# Editing a minibinder against a Planctomycetota FHA domain protein

The surface this binder covered was a stretch of beta sheet and its surrounding loops, with exposed hydrophobic side chains bordered by charged ones. It belongs to an FHA domain-containing protein from Planctomycetota. All structures and outcomes here were computed by a prediction model, and real binding may differ.

Target sequence: MADALDLWLRVESDEFAISFPRRFRGLVRLFPADRLIALDQLLLRSGVFVGAARACPLRLESLQTLVPQFVLRVDSKLRWRLMGFGGKVQHNRYELADHAIVLEIGDTITCGPYCLRVVVPPDPQQLLQELVEKTLPDNPGESEFTDSETDFLLNVR

Starting binder: NEEKQNRVQFYIFEIIVKIVDYRKKTGNSADREELLKIVEKFLDKYGVSEEQREYIREVMEVYLDNPEAMEEFAEDIKEIRKKNKLEEEEEED

In silico complex, binder last:
Amino acid sequence: MADALDLWLRVESDEFAISFPRRFRGLVRLFPADRLIALDQLLLRSGVFVGAARACPLRLESLQTLVPQFVLRVDSKLRWRLMGFGGKVQHNRYELADHAIVLEIGDTITCGPYCLRVVVPPDPQQLLQELVEKTLPDNPGESEFTDSETDFLLNVR
Amino acid sequence: NEEKQNRVQFYIFEIIVKIVDYRKKTGNSADREELLKIVEKFLDKYGVSEEQREYIREVMEVYLDNPEAMEEFAEDIKEIRKKNKLEEEEEED
Repeated sequence: MADALDLWLRVESDEFAISFPRRFRGLVRLFPADRLIALDQLLLRSGVFVGAARACPLRLESLQTLVPQFVLRVDSKLRWRLMGFGGKVQHNRYELADHAIVLEIGDTITCGPYCLRVVVPPDPQQLLQELVEKTLPDNPGESEFTDSETDFLLNVR
Repeated sequence: NEEKQNRVQFYIFEIIVKIVDYRKKTGNSADREELLKIVEKFLDKYGVSEEQREYIREVMEVYLDNPEAMEEFAEDIKEIRKKNKLEEEEEED
């Protein structure tokens, strides 16, 4: 129930140069094999700036400008909100207007070469199974987990 | 529509720079209401439409919730402006 407001995004674009500053470890989680991003609801309450700038909690590194492009948040009515800053960001293929959008499962966000879809949180057992398959010994030593994958594995319940 | 969106971005970036500069001059002592007054004064000065004001206020609340990030973004904006001004002067000569 506490995780119900976490925002899960699937990267549907070919472009996947995505990162986050270390101070947001555990609050921004990346699962590259599954092409998933999880944004913690505590971070969303203050806002997740998205763009190429180093201060963005979710960095889309292949964007042409360093200024933040949009923000994702949870509002006081516990809804996911998308807000643009006058840049070229699309919600469901329409350019953002001068108002915030309420995001729903299945919605897409397009910004430059990136396309992110709001998805239902993955089944933890399925995610665990996929991470276990990543560690199978075709190439021992290649299967280092990202920080997010390590945190997930340590907190499997 | 593009030109209207670019004006909103200009307003937001100008306000961010002003707020960050004001915070530096006051040793980060300005409270949130004082900073929001800077937002309103700017919007009044530029005659921003009521439609755009509501949106800009909402955006600025998010920036004010993230002051360290706002400070870093202000530096990025200033660097972009400095680069653009230097390029402009070279073209005019």

The 93-residue binder lay across target F49, M83 and F85 using helices 1, 3 and 4. Each trial edited the best design so far, called the template, and was compared with it.

## Trial 1: Q5H+N66D

Binder Q5, in helix 1, touched target G86 and hydrogen-bonded to the L96 backbone. Binder N66, in a loop, met target F49 and hydrogen-bonded to the S46 backbone. For this binder, Q5H+N66D was predicted to hinder binding severely. No reliable pose emerged, and the template stayed. Either hydrogen bond may have mattered.

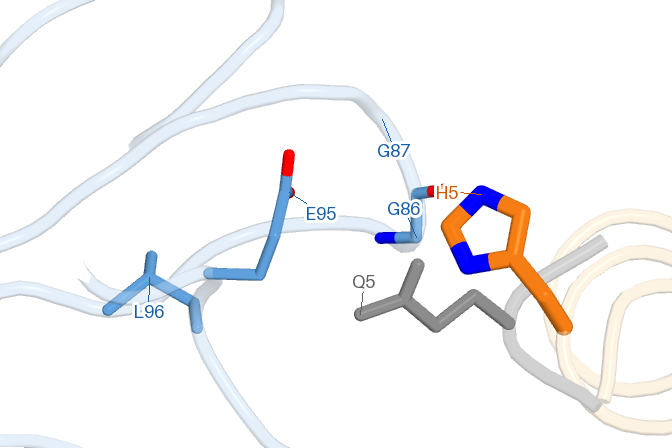
Q5H overlaid on the template's pose near target G86 and L96, with the old side chain gray, the new one orange and target residues blue. These views use one predicted model apiece and draw its polar contacts as dashes; the description keeps to bonds found in a majority of the models.

## Trial 2: E58Y

Binder E58, in helix 3, formed a salt bridge with target R81 and rested on M83. Where E58Y was made, predicted affinity fell steeply, and the edit was dropped. The binder's placement became uncertain, perhaps because tyrosine added bulk while removing the charge that paired with arginine.

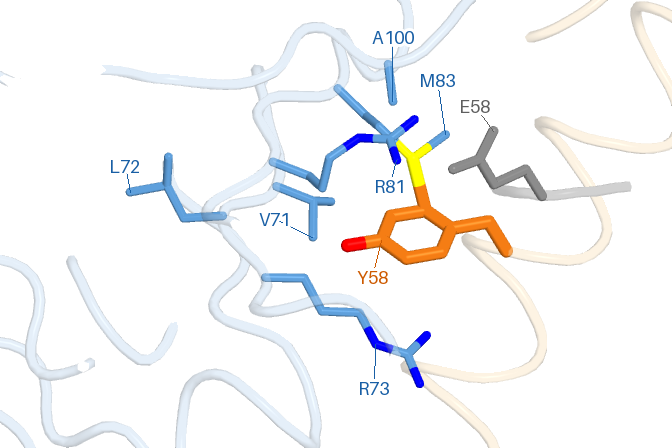
E58Y beside target R73, R81 and M83.

## Trial 3: V62L

Binder V62, also in helix 3, nestled among target F49, R73 and M83. Think of V62L as a large predicted downgrade to binding. It gave no convincing complex and was discarded. Leucine is hydrophobic too, but longer and differently branched, so shape probably mattered here.

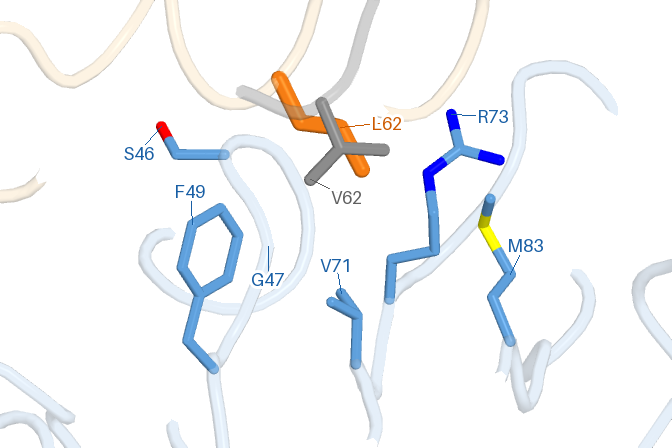
V62L among target F49, V71, R73 and M83.

## Trial 4: F73K

From helix 4, binder F73 lay against target F49, A53, A55, C56 and P68. F73K made the design bind far worse in the model and was rejected. No dependable pose remained. A charged, flexible lysine was likely a poor substitute for a ring on this nonpolar patch.

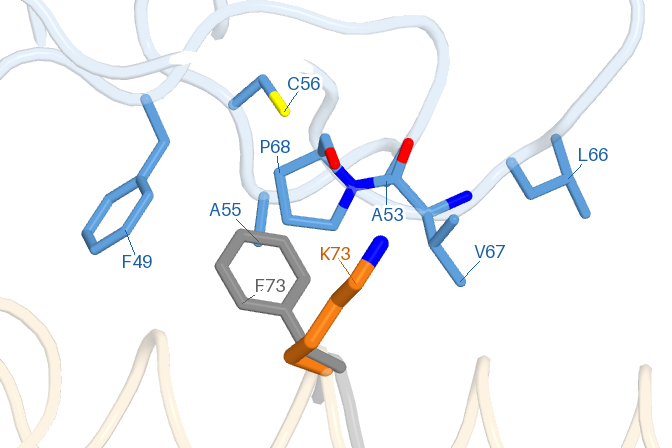
F73K overlaid on the template's pose, with target F49, A55 and P68.

## Trial 5: Y63H+A69P

Binder Y63, in helix 3, leaned on target F49 and F85, while binder A69, in helix 4, grazed target A55. Y63H+A69P was predicted to hinder binding badly and was not kept. The binding mode was unresolved. Histidine offers less hydrophobic surface and proline can distort a helix, so either could have been responsible.

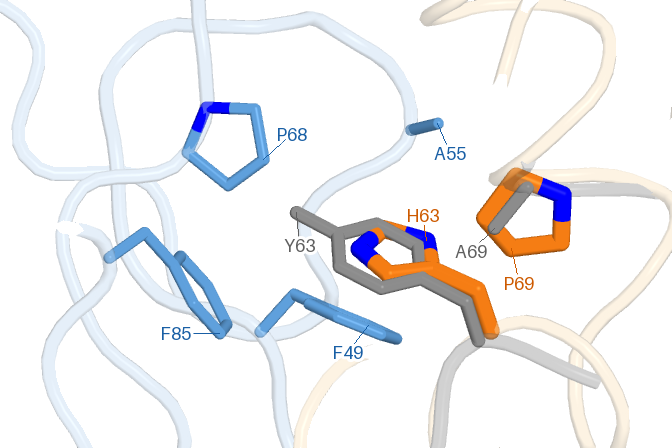
Y63H+A69P overlaid on the template's pose, near target F49, A55 and F85.

## Trial 6: Q9E+V62N

Binder Q9, in helix 1, hydrogen-bonded to the target's F85 backbone, and binder V62 sat against target F49, R73 and M83. With Q9E+V62N, computed affinity plunged, so the template stood. There was no trustworthy pose. Glutamate cannot normally donate a side-chain hydrogen bond, and asparagine is costly to bury; either might explain the loss.

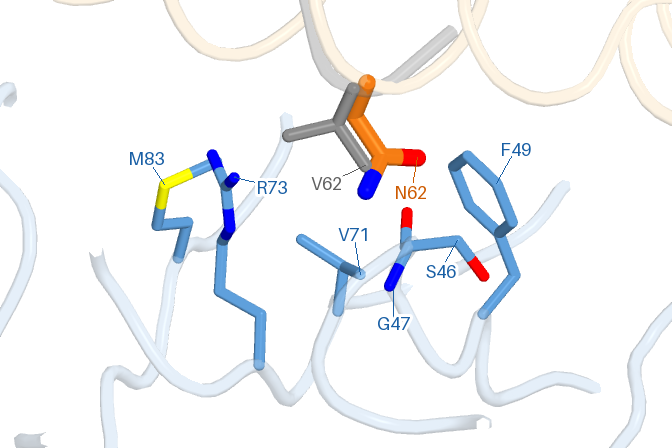
V62N overlaid on the template's pose, among target F49, R73 and M83.

## Trial 7: F13I+F73A

Binder F13, in helix 1, touched target V67, and binder F73 covered the patch around target A55 and P68. F13I+F73A amounted to a major predicted downgrade and was set aside. The model could not place the binder reliably. Losing the F73 ring would fit trial 4, though F13I may have contributed.

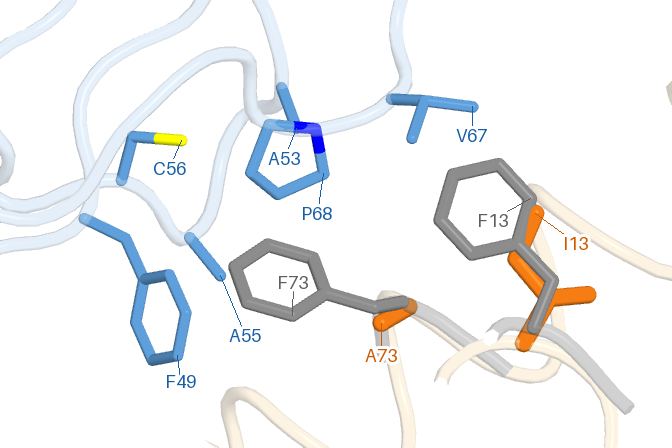
F13I+F73A beside target F49, A55, V67 and P68.

## Trial 8: E2S+E72K

Binder E2, in helix 1, made a salt bridge with target K88, and binder E72, in helix 4, rested on target A55. E2S+E72K was expected to make the design bind worse and was dropped. Binder K72 still touched target A55, but the serine found no stable partner. The lost bridge, or a positive charge near target R23, may have been the cost.

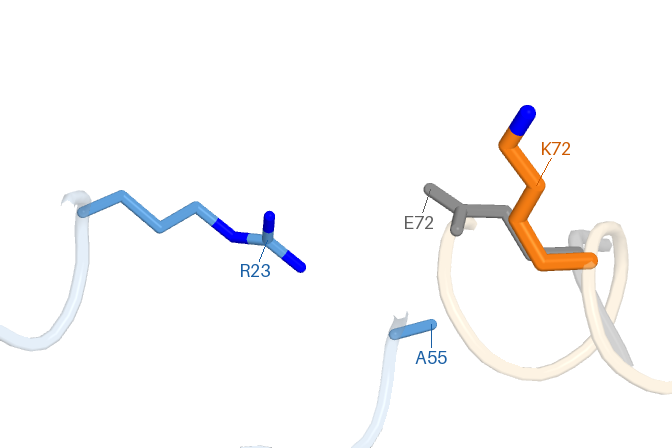
E72K next to target R23 and A55.

## Trial 9: D65K+E72Y

Binder D65, in helix 3, only brushed target S46, while binder E72 met target A55. For this binder, D65K+E72Y hindered predicted binding, leaving the template unchanged. The new contacts could not be read with confidence. As in trial 8, acidic side chains were removed, hinting that negative charge suited the interface's rim.

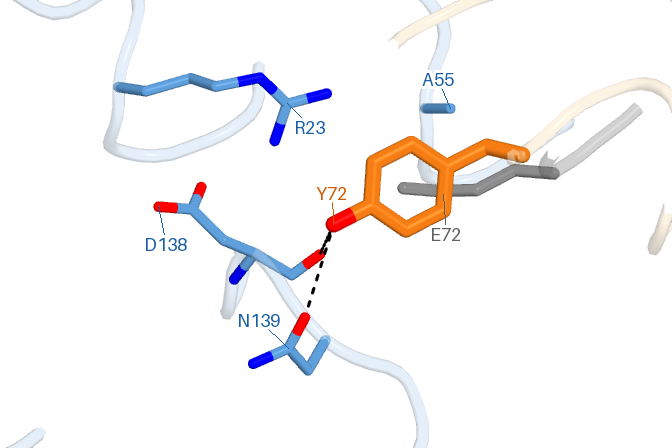
E72Y with target R23, A55, D138 and N139.

## Trial 10: Q9A+V62I

Binder Q9 held its hydrogen bond to the target's F85 backbone, and binder V62 contacted target F49, R73 and M83. Where Q9A+V62I was made, modelled affinity dropped sharply, and the pair was discarded. No clear pose was found. Alanine could not keep that bond, and isoleucine may have crowded a snug site.

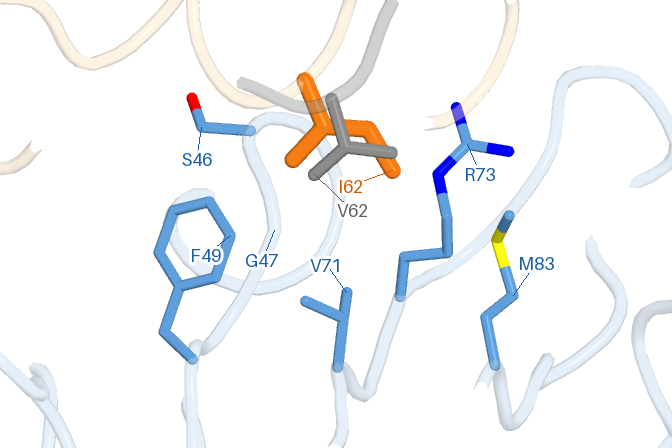
V62I among target F49, V71, R73 and M83.

## Trial 11: V59A

Binder V59, in helix 3, pressed against target F85. Think of V59A as a predicted upgrade to binding; it became the template. Alanine still touched target F85, while binder Q9 gained packing against target F85 and G86, and binder V62 reached target V71. The smaller side chain probably let its neighbours settle closer.

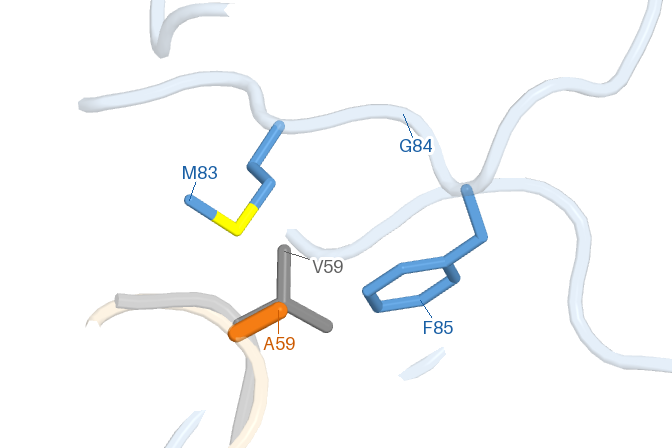
V59A beside target M83, G84 and F85.

## Trial 12: N66W

Binder N66 hydrogen-bonded to the target's S46 backbone and lay against F49. N66W made the design bind far worse in the prediction and was rejected. The complex lost its defined arrangement. Tryptophan's large ring presumably could not reproduce the small amide's bond in that space.

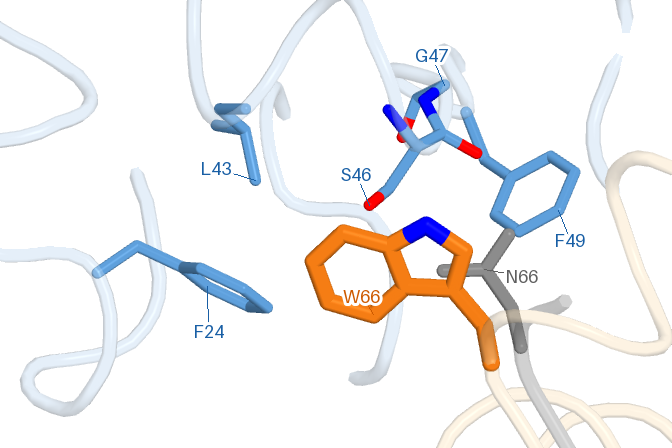
N66W near target F24, S46 and F49.

## Trial 13: Q5R

In the template, binder Q5 hydrogen-bonded to the target's L96 backbone. Q5R was predicted to help binding and was carried forward with V59A. Arginine lay against target G86 instead, while binder Q9 and Y63 lost packing on target F85 and P68, respectively. These contacts did not explain the gain, though attraction to nearby target E95 was plausible.

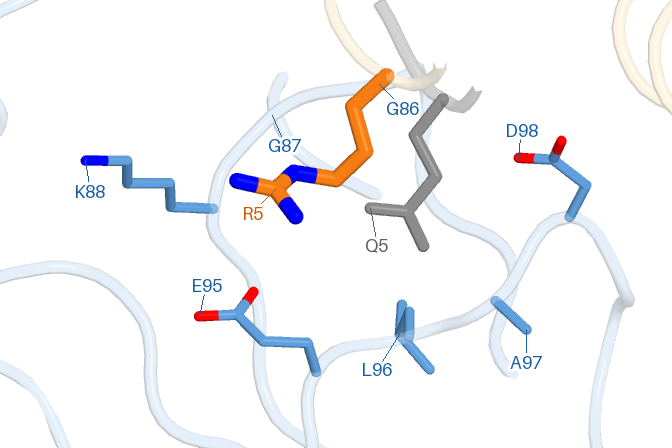
Q5R near target G86, K88, E95 and L96.

## Trial 14: I80D

Binder I80, in helix 4, had no lasting contact with the target. With I80D, predicted affinity was roughly preserved, and the template stayed. Aspartate hydrogen-bonded to target T65 and touched V67. The cost of stripping water from its charge may have cancelled any benefit.

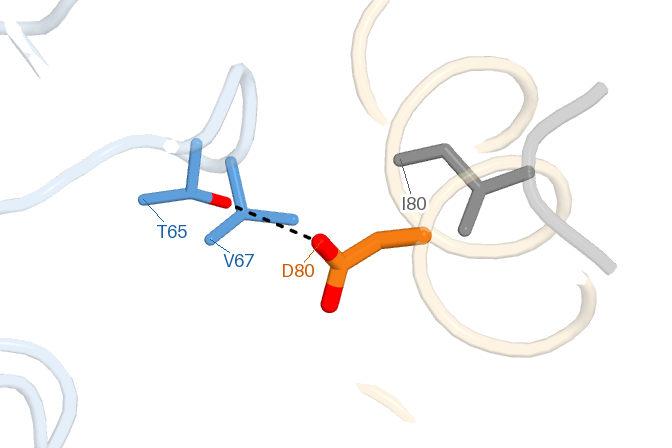
I80D beside target T65 and V67.

## Trial 15: E51K

Binder E51, in helix 3, did not consistently reach the target. E51K came out as an essentially neutral edit for predicted binding and was not adopted. Lysine found no steady partner either, which likely explained why reversing the charge mattered so little.

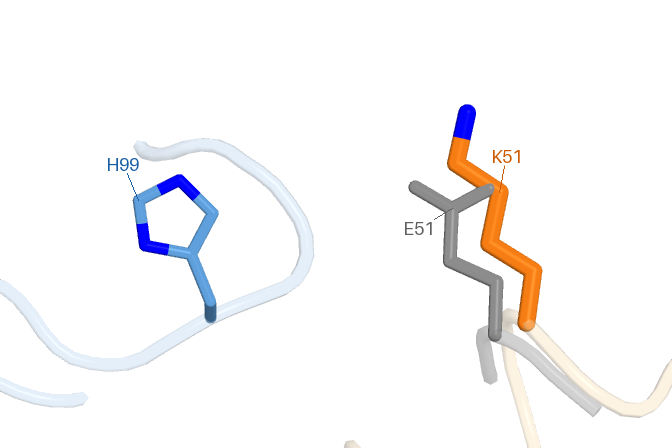
E51K with target H99.

## Trial 16: K4R+A69L

Binder K4, in helix 1, had no regular partner, and binder A69 just skimmed target A55. K4R+A69L made the design bind better in the model, and both edits joined the template. Binder R4 formed a salt bridge with target D98, binder L69 spread across target F24, F49, A55 and P57, and binder V8 picked up target G86. The charge pair, the fuller hydrophobic packing or both could have helped.

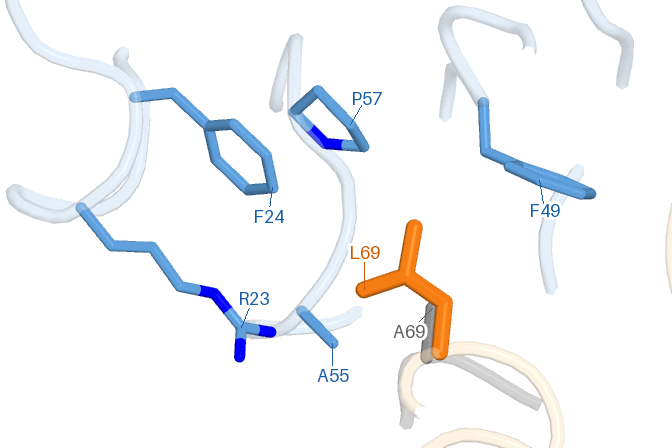
A69L among target F24, F49, A55 and P57.

## Trial 17: N66M

Binder N66 still sat against target S46 and F49, hydrogen-bonded to the S46 backbone. For this binder, N66M was predicted to hinder binding greatly and was dropped. No credible pose resulted. Methionine, like aspartate and tryptophan before it, lacks asparagine's amide, suggesting that this group anchored the loop.

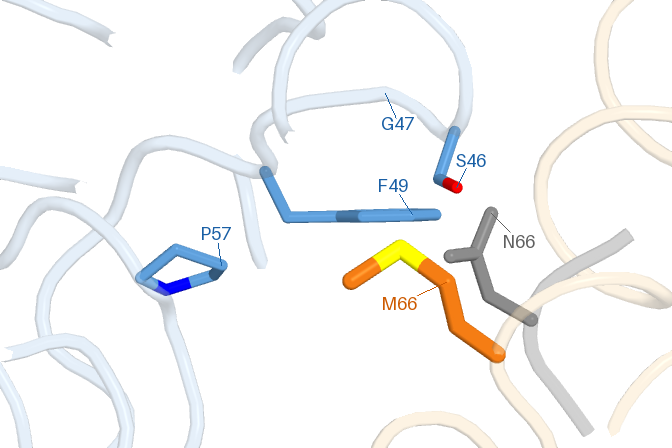
N66M near target S46, G47, F49 and P57.

## The final design: K4R+Q5R+V59A+A69L

The best design came from trial 16, with a confidently modelled interface and far better predicted binding than the start.

Final binder: NEERRNRVQFYIFEIIVKIVDYRKKTGNSADREELLKIVEKFLDKYGVSEEQREYIREAMEVYLDNPELMEEFAEDIKEIRKKNKLEEEEEED

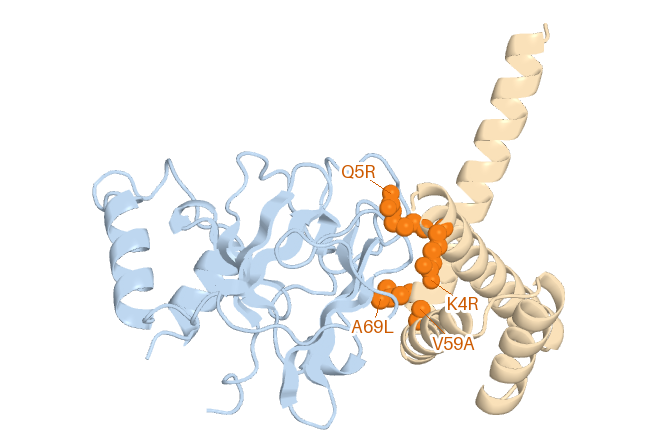
The final complex, with the target pale blue, the binder pale orange and side chains that differ from the start as orange spheres.

## What this target wants from a binder

The predictions favored closely fitted nonpolar side chains over target F49, M83, F85 and the adjoining loops. On the binder, that meant a small alanine at 59, valine at 62 and an aromatic ring at 73. Binder F13, Y63 and L69 added packing but were only tested in paired edits, and binder Y55 contacted target M83 and G84 without ever being varied.

Around that core, the predictions favored asparagine at binder 66, bonded to the target's S46 backbone, and complementary charges. In the final model, binder R4 and R5 paired with target D98 and E95, although R5 also lay near the like-charged target K88. Binder D65 and E72 paired with target R73 and R23. Glutamate was preferred to tyrosine at binder 58, though its original salt bridge was absent from the final model.

The predictions argued against enlarging binder V62, removing the F73 ring or replacing the N66 amide, and less certainly against stripping the rim's acidic residues. The edits at outlying binder positions 51 and 80 brought no clear predicted gain.